Researcher: The target is a PD-(D/E)XK nuclease domain-containing protein from Erysipelotrichales: MYMIFICSYFQNAKDTDFENLYNAFETANEKLFTTTYRNILETLPSSFDLKDENSYHMMVLGLCAWMRNIYEVESNREEGLGRGDIVLIAKRNDIPSYVLEFKYSKEECDLDQLANVAIQQIIYKKYDMKLKDKIIYIGLAHHKKSVKVKWINKD

The starting design is an 82-residue minibinder: SDEEEKKKARKELEKIKAEVRKIVRKENMDEEEIMDLGDDAYDELLDKSKDIRNPVLVWLAMLELLFFIDEVIEEQEERRKQ

A model of the two together, with the target as the first chain:
């Protein structure tokens, strides 16, 4: 009953958000991405307690799954810790590839600093040596429904 | 069609949920083991839904599975205390 109600509610609200995310990734639009992602987080019911980095990772992986027509979507596991980053490997040469790294804090904290940690972890993995020349790094730091987005072009 | 995709998504999701519950109870799993099984369940859902074109259906199924895994952890923790 609870999940059926949520599915009905989100189906009506989510078509626009999915279109906006697709457009944000395809056009490399940081503002559109950030606004849309915050809207998605705000519309989750308060009873949806995303309690760790893996929950945010899996929620976003579900959002990205429908874009498999233009991205190869990779979700890397880390031993004993769930998932690490999401990598969107562009199938077209006119769009960028993306690396998303997730951070979560149970306590209120400086999300800007936490998002910077996410970006540094992506840089440490040296994706710019592994992927095509158009790569964007996205660091996502979460506390409850608040998020700080760091968006770095690696051209 | 959308109705065919809804039925497929529901069918695959319910199969995965039933298998998870079965394994968790049979092996009397702890939280870490259930989380590992959940990761396998997420991968299976994404694989079995790769032909579903409606993005909302896949996303909502993933969300339901996320909450289901949390529910299984809570239920199993209560069982192990008794």
């Amino acid at each position: 009953m609870y999940m059926i109600f949520i599915c009905s509610y989100f189906q009506n609200a989510k078509d626009t958000d999915f279109e906006n995310l697709y457009n944000a990734f395809e056009t490399a639009n940081e503002k559109l991405f950030t606004t849309t992602y915050r809207n998605i987080l705000e519309t989750l019911p308060s009873s949806f307690d995303l309690k760790d980095e893996n929950s945010y990772h899996m929620m976003v992986l579900g959002l990205c799954a429908w874009m498999r027509n233009i991205y190869e979507v990779e979700s890397n596991r880390e031993e004993g810790l769930g998932r690490g980053d999401i990598v969107l490997i562009a199938k077209r040469n006119d769009i960028p590839s993306y690396v998303l790294e997730f951070k979560y804090s149970k306590e209120e904290c400086d999300l800007d600093q936490l998002a910077n940690v996410a970006i540094q972890q992506i840089i440490y993995k040296k994706y710019d040596m592994k992927l095509k020349d158009k790569i964007i790094y996205i660091g996502l730091a979460h506390h409850k429904k608040s998020v700080k987005v760091k968006w770095i072009n690696k051209d | 069609s959308d109705e065919e995709e809804k039925k497929k998504a529901r069918k695959e999701l319910e199969k995965i949920k039933a298998e998870v519950r079965k394994i968790v109870r049979k092996e009397n799993m702890d939280e870490e083991e259930i989380m590992d099984l959940g990761d396998d369940a997420y991968d299976e859902l994404l694989d079995k839904s790769k032909d579903i074109r409606n993005p909302v259906l896949v996303w909502l199924a993933m969300l339901e599975l996320l909450f289901f895994i949390d529910e299984v952890i809570e239920e199993q923790e209560e069982r192990r205390k008794q």

How does it sit?

Modeller: These structures and binding effects are computed, not measured, and may be mistaken. The binder's third helix covers a hydrophobic patch, with Trp59 among the target's Phe18, Ile40, Leu44, Met59, Gly62 and Leu63. On its second helix, Asp39, Asp40 and Asp43 face the target's Arg77 and Arg83. This design is the reference until a variant improves on it.

Researcher: True or false: Met62→Phe + Glu64→Ile makes it a weaker binder.

Modeller: False, it is predicted to bind more strongly and becomes the reference. Binder position 62 moves from target Met58 to Leu61 and Gly62, where glycine plausibly leaves room for a ring. Ile64 meets target Met3 as the glutamate did, but without a charge. Either mutation could supply the gain.

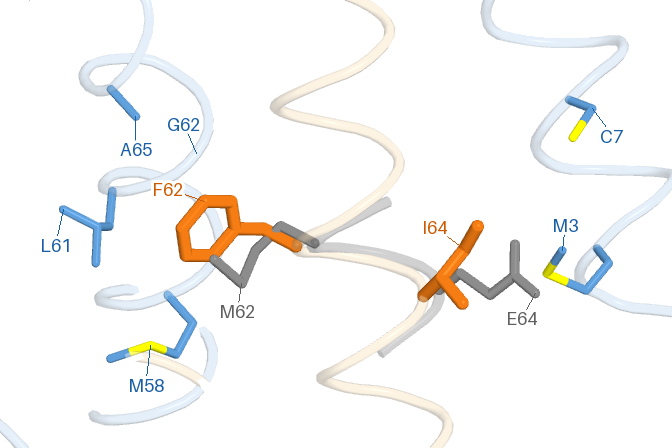
Met62→Phe + Glu64→Ile near target Met3, Met58, Leu61 and Gly62, with old side chains gray, new ones orange and target residues blue. Dashes in these pictures mark polar contacts in a single prediction; the discussion ignores those that don't recur across predictions.

Researcher: What is your best estimate: does Asp40→Glu + Trp59→Met strengthen, weaken or preserve binding?

Modeller: It weakens it, by this prediction. The binder's new methionine keeps only target Phe18 and Leu63, probably underfilling the tryptophan's pocket, and loses its hydrogen bond to the target backbone. Glu40 merely grazes target Arg77, where aspartate made a salt bridge.

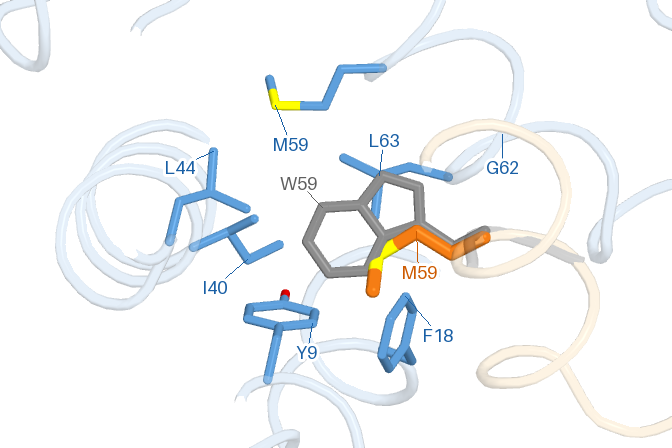
Trp59→Met among target Phe18, Ile40, Leu44 and Leu63.

Researcher: True or false: Pro55→Met + Phe62→Met + Ile64→Phe would outperform the reference.

Modeller: False, it is predicted to fall far short. It cannot be placed reliably, so its contacts are unknown. It gives up the proline against target Phe18 and Trp66 and the ring over target Gly62, while adding bulk near target Met3.

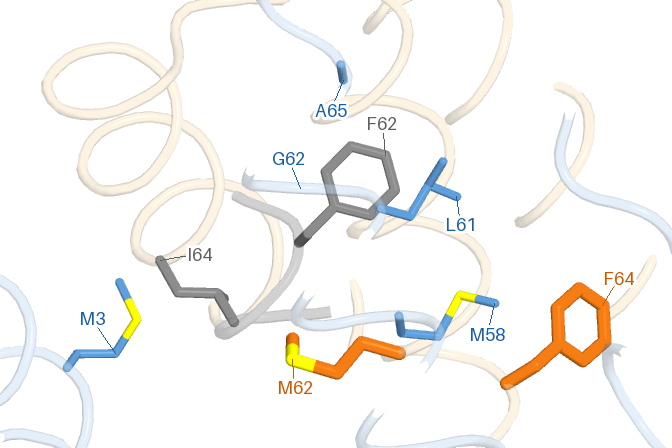
Phe62→Met + Ile64→Phe laid onto the earlier design's pose, near target Met3, Leu61 and Gly62.

Researcher: Is it correct to say that Leu63→Gln + Ile64→Val outperforms the reference?

Modeller: Incorrect; predicted binding is far worse, with no dependable placement. In the reference, binder Leu63 rests against target Phe48 and Met59, an oily setting that probably suits glutamine poorly. Valine also shortens the side chain facing target Met3.

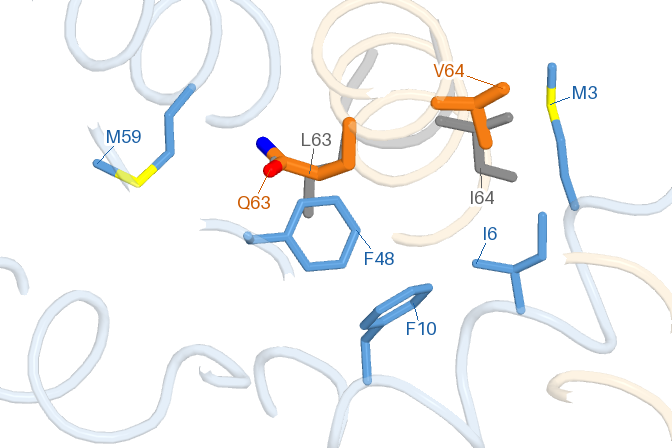
Leu63→Gln + Ile64→Val near target Met3, Phe48 and Met59.

Researcher: What would you anticipate from Asp39→Asn + Phe62→Asn + Leu63→Pro?

Modeller: A steep decline in predicted binding, and an uncertain arrangement. The binder loses a charge that paired with target Arg83 and hydrophobic side chains that met target Leu61 and Phe48. A mid-helix proline may also disrupt its backbone hydrogen bonding.

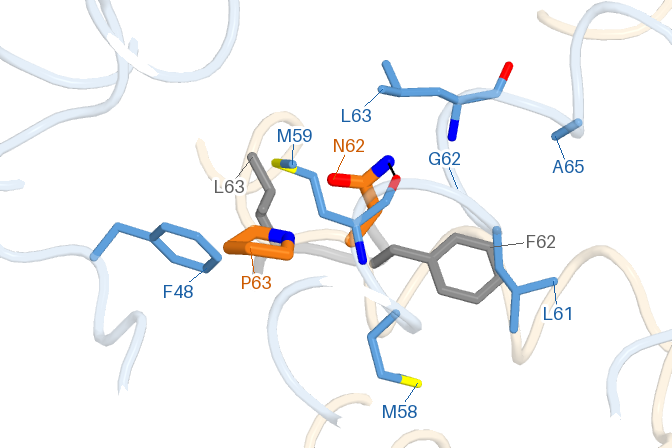
Phe62→Asn + Leu63→Pro near target Phe48, Met59, Leu61 and Gly62.

Researcher: Does Asp39→Gly + Asn54→Ser bind less or more avidly than the reference?

Modeller: Less avidly, as modelled. Gly39 makes a backbone hydrogen bond with target Arg77, but the salt bridges from binder positions 39 and 43 to target Arg83 disappear. That seems the likelier cause, since the binder's loop residue Asn54 only brushed target Asp15, and serine makes no lasting contact.

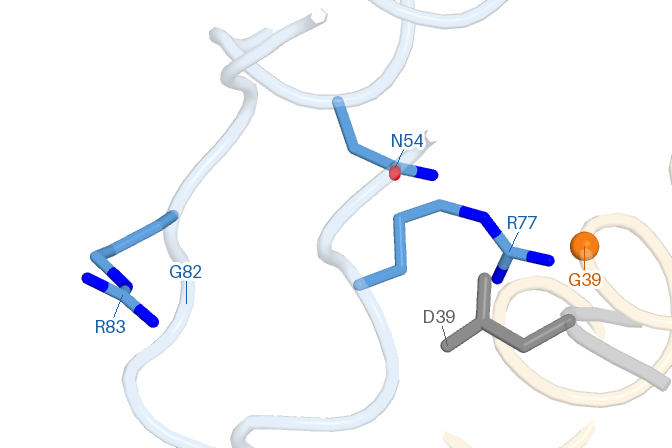
Asp39→Gly beside target Arg77, Gly82 and Arg83.

Researcher: True or false: Asp43→Glu + Phe62→His + Phe67→Tyr makes a weaker binder.

Modeller: True, it is predicted to be much weaker, with no trustworthy structure to explain why. Asp43 bridged target Arg77 and Arg83, Phe62 covered target Leu61 and Gly62, and Phe67 met target Tyr2, Ile6 and Phe48. A longer acid or more polar rings might fit those sites poorly.

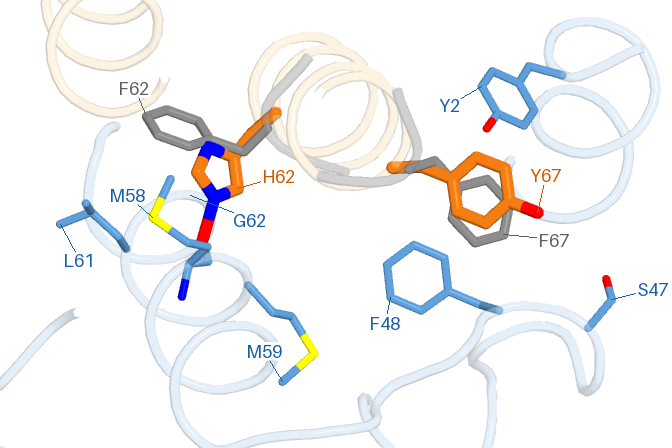
Phe62→His + Phe67→Tyr near target Tyr2, Phe48, Leu61 and Gly62.

Researcher: By your estimate, does Asp36→Gln + Asp39→Trp + Asp40→Gln strengthen, weaken or preserve binding?

Modeller: It weakens predicted binding. Trp39 finds target Asn54, His57 and Met58, but salt bridges to target Arg77 and Arg83 are lost, and neither glutamine holds a contact. The new packing apparently cannot make up for removing acids from this basic patch.

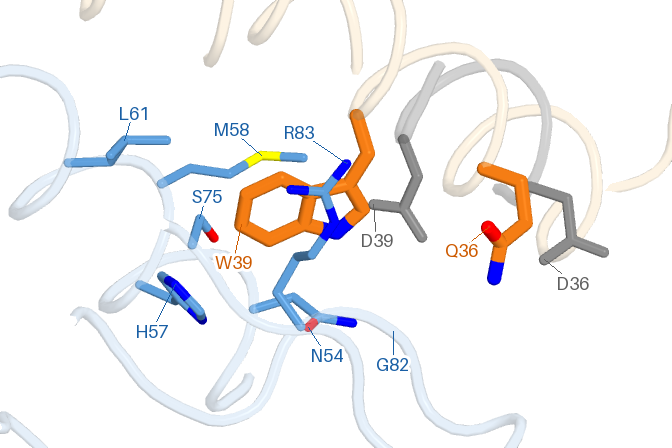
Asp39→Trp + Asp36→Gln near target Asn54, His57, Met58 and Arg83.

Researcher: True or false: Arg53→Tyr + Leu63→Val + Leu66→Asn would outperform the reference.

Modeller: False, it is expected to underperform badly. Val63 keeps target Phe48 but no longer reaches Met59. Binder position 66 shifts from target Ser55 to Met58, setting an amide against a hydrophobic side chain, and Tyr53 loses the arginine's faint touch on target Trp66. Poorer hydrophobic coverage is a plausible cause.

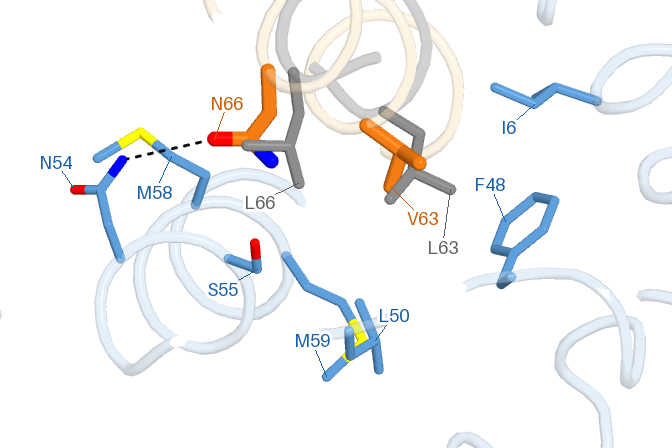
Leu66→Asn + Leu63→Val near target Phe48, Ser55, Met58 and Met59.

Researcher: Is it correct that Glu14→Lys + Trp59→Phe + Leu60→Gln outperforms the reference?

Modeller: Correct; it is predicted to bind better, and all three mutations carry forward. Phe59 lacks the tryptophan's hydrogen bond but sits among target Phe10, Phe18, Met59, Gly62 and Leu63, suggesting that a smaller aromatic suffices. Gln60 keeps target Phe10 and drops Ile6, while binder position 14 stays off the interface. These contacts do not clearly explain the gain.

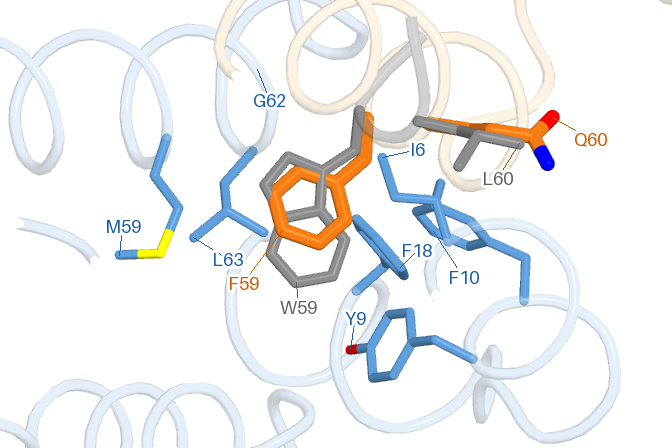
Trp59→Phe + Leu60→Gln near target Ile6, Phe10, Phe18 and Met59.

Researcher: What outcome would you anticipate for Val58→Ile + Phe67→Glu + Asp70→Tyr?

Modeller: A predicted improvement, making this the reference. Ile58 settles against target Trp66, which valine only skimmed, and Glu67 still meets target Phe48. Tyr70 trades a salt bridge with target Lys51 for packing against it, and hydrogen-bonds to target Asp52 and Asn54. Binder Glu74 now pairs with that lysine, and binder Met35 reaches target Asn54. The broader interface may explain the gain.

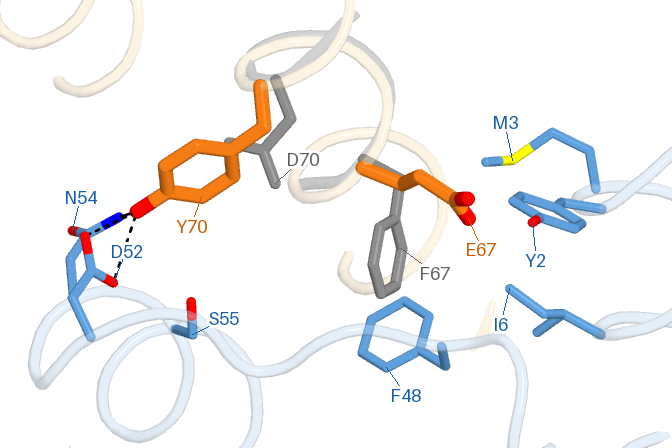
Phe67→Glu + Asp70→Tyr near target Phe48, Asp52 and Asn54.

Researcher: Would Asp43→Leu + Ser49→Thr + Val56→Arg bind less or more avidly?

Modeller: About equally, by prediction, so the reference stays. Binder positions 40 and 43 lose their salt bridges, while Arg56 gains one with target Asp15 and binder Asp39 gains one with target Arg77. Those changes may cancel. Thr49 keeps serine's hydrogen bonds to target Arg68.

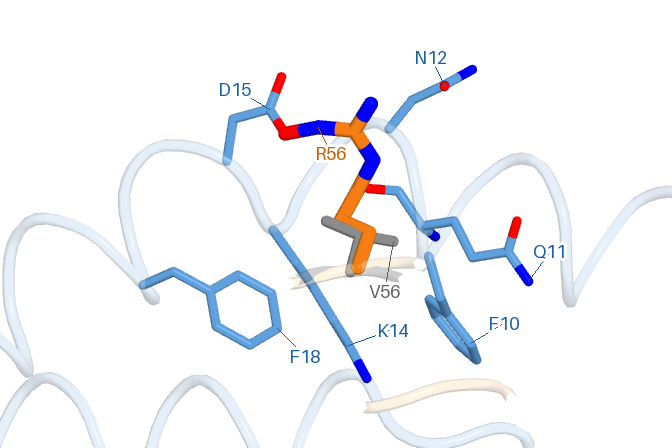
Val56→Arg near target Phe10, Asp15 and Phe18.

Researcher: True or false: Asp36→Ser + Ser49→Thr weakens the binder.

Modeller: False; predicted binding barely shifts, and neither mutation is kept. Binder position 36 remains at the fringe of target Arg77, and threonine, with a hydroxyl like serine's, preserves the hydrogen bonds to target Arg68.

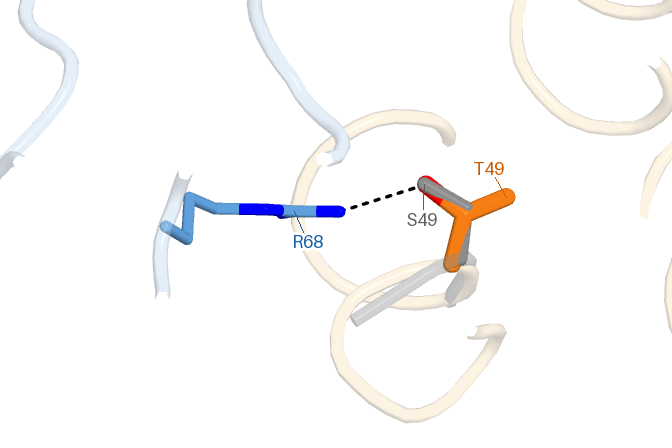
Ser49→Thr beside target Arg68.

Researcher: What is your estimate for Phe59→Asn + Gln60→Leu: stronger, weaker or preserved binding?

Modeller: Far weaker, by this prediction. Asn59 hydrogen-bonds to target Tyr9 but misses target Ile40, Leu44 and Met59, which Phe59 reaches in the current reference. Leu60 adds contacts with target Phe5, Ile6 and Tyr9 and was present in earlier references, so suspicion falls on the small polar residue in the pocket.

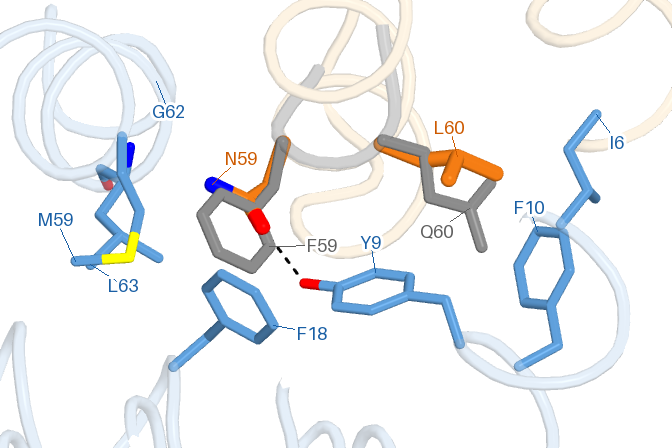
Phe59→Asn + Gln60→Leu near target Tyr9, Phe10, Phe18 and Met59.

Researcher: True or false: Asp39→Leu + Ser49→Thr + Pro55→Ile would outperform the reference.

Modeller: False, it is predicted to do much worse. Leu39 lies against target Met58 and Arg77 but forfeits aspartate's hydrogen bonds and its salt bridge to target Arg83. Thr49 loses target Arg68 here, unlike in the other threonine variants. Ile55 retains target Phe18 and Trp66, though replacing proline could alter the start of the binder's third helix.

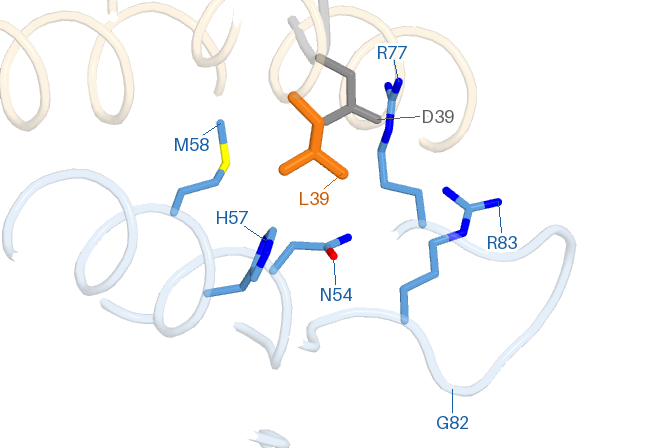
Asp39→Leu near target Met58, Arg77 and Arg83.

Researcher: Is it correct to say that Met35→Asp + Pro55→Met + Glu74→Ser outperforms the reference?

Modeller: Incorrect; modelled binding drops sharply, and its position on the target is unclear. The replaced residues met target Asn54, Phe18, Trp66 and Lys51. Both variants carrying Pro55→Met fare very poorly, although neither isolates it.

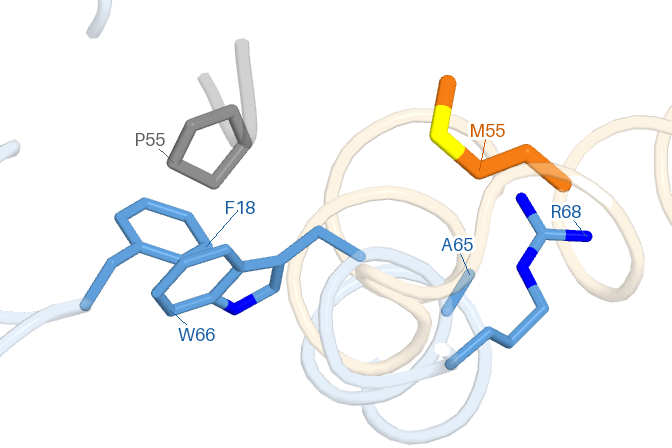
Pro55→Met laid onto the earlier design's pose, near target Phe18 and Trp66.

Researcher: Which design is best overall?

Modeller: The one carrying Glu14→Lys + Val58→Ile + Trp59→Phe + Leu60→Gln + Met62→Phe + Glu64→Ile + Phe67→Glu + Asp70→Tyr. Its interface is confidently modelled, and its predicted binding is far better than the starting design's: SDEEEKKKARKELKKIKAEVRKIVRKENMDEEEIMDLGDDAYDELLDKSKDIRNPVLIFQAFLILLEFIYEVIEEQEERRKQ

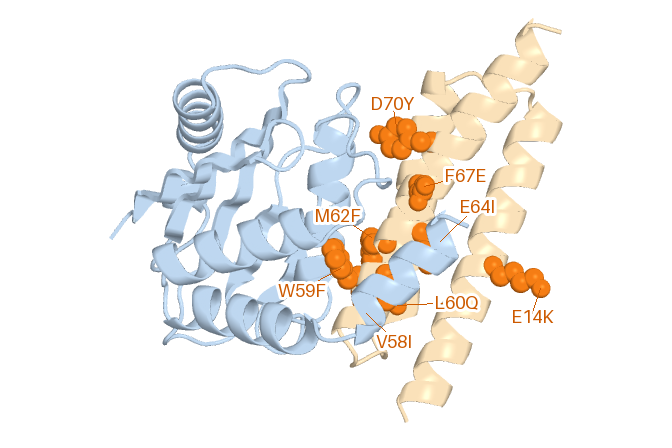
The final complex, with the target pale blue, the binder pale orange and side chains that differ from the start as orange spheres.

Researcher: What does this target want from a binder?

Modeller: Since the mutations come in groups, individual roles are inferred. The predictions favor a hydrophobic face on the binder's third helix: an aromatic at 59 in the pocket by target Phe18, phenylalanine at 62 over target Gly62, leucine at 63 against target Phe48 and Met59, and Pro55 and Ile58 by target Trp66.

Around that face, they favor acids toward target Arg77 and Arg83, especially binder Asp39, whereas losing Asp43 appears tolerable alongside other changes. They also favor a small hydroxyl side chain at binder position 49 for target Arg68, and binder Tyr70 and Glu74 around target Lys51. They disfavor variants that replace the binder's Asp39 or Pro55, remove the ring at 59, put polar residues at 62, 63 or 66, or shorten Leu63 or exchange it for proline.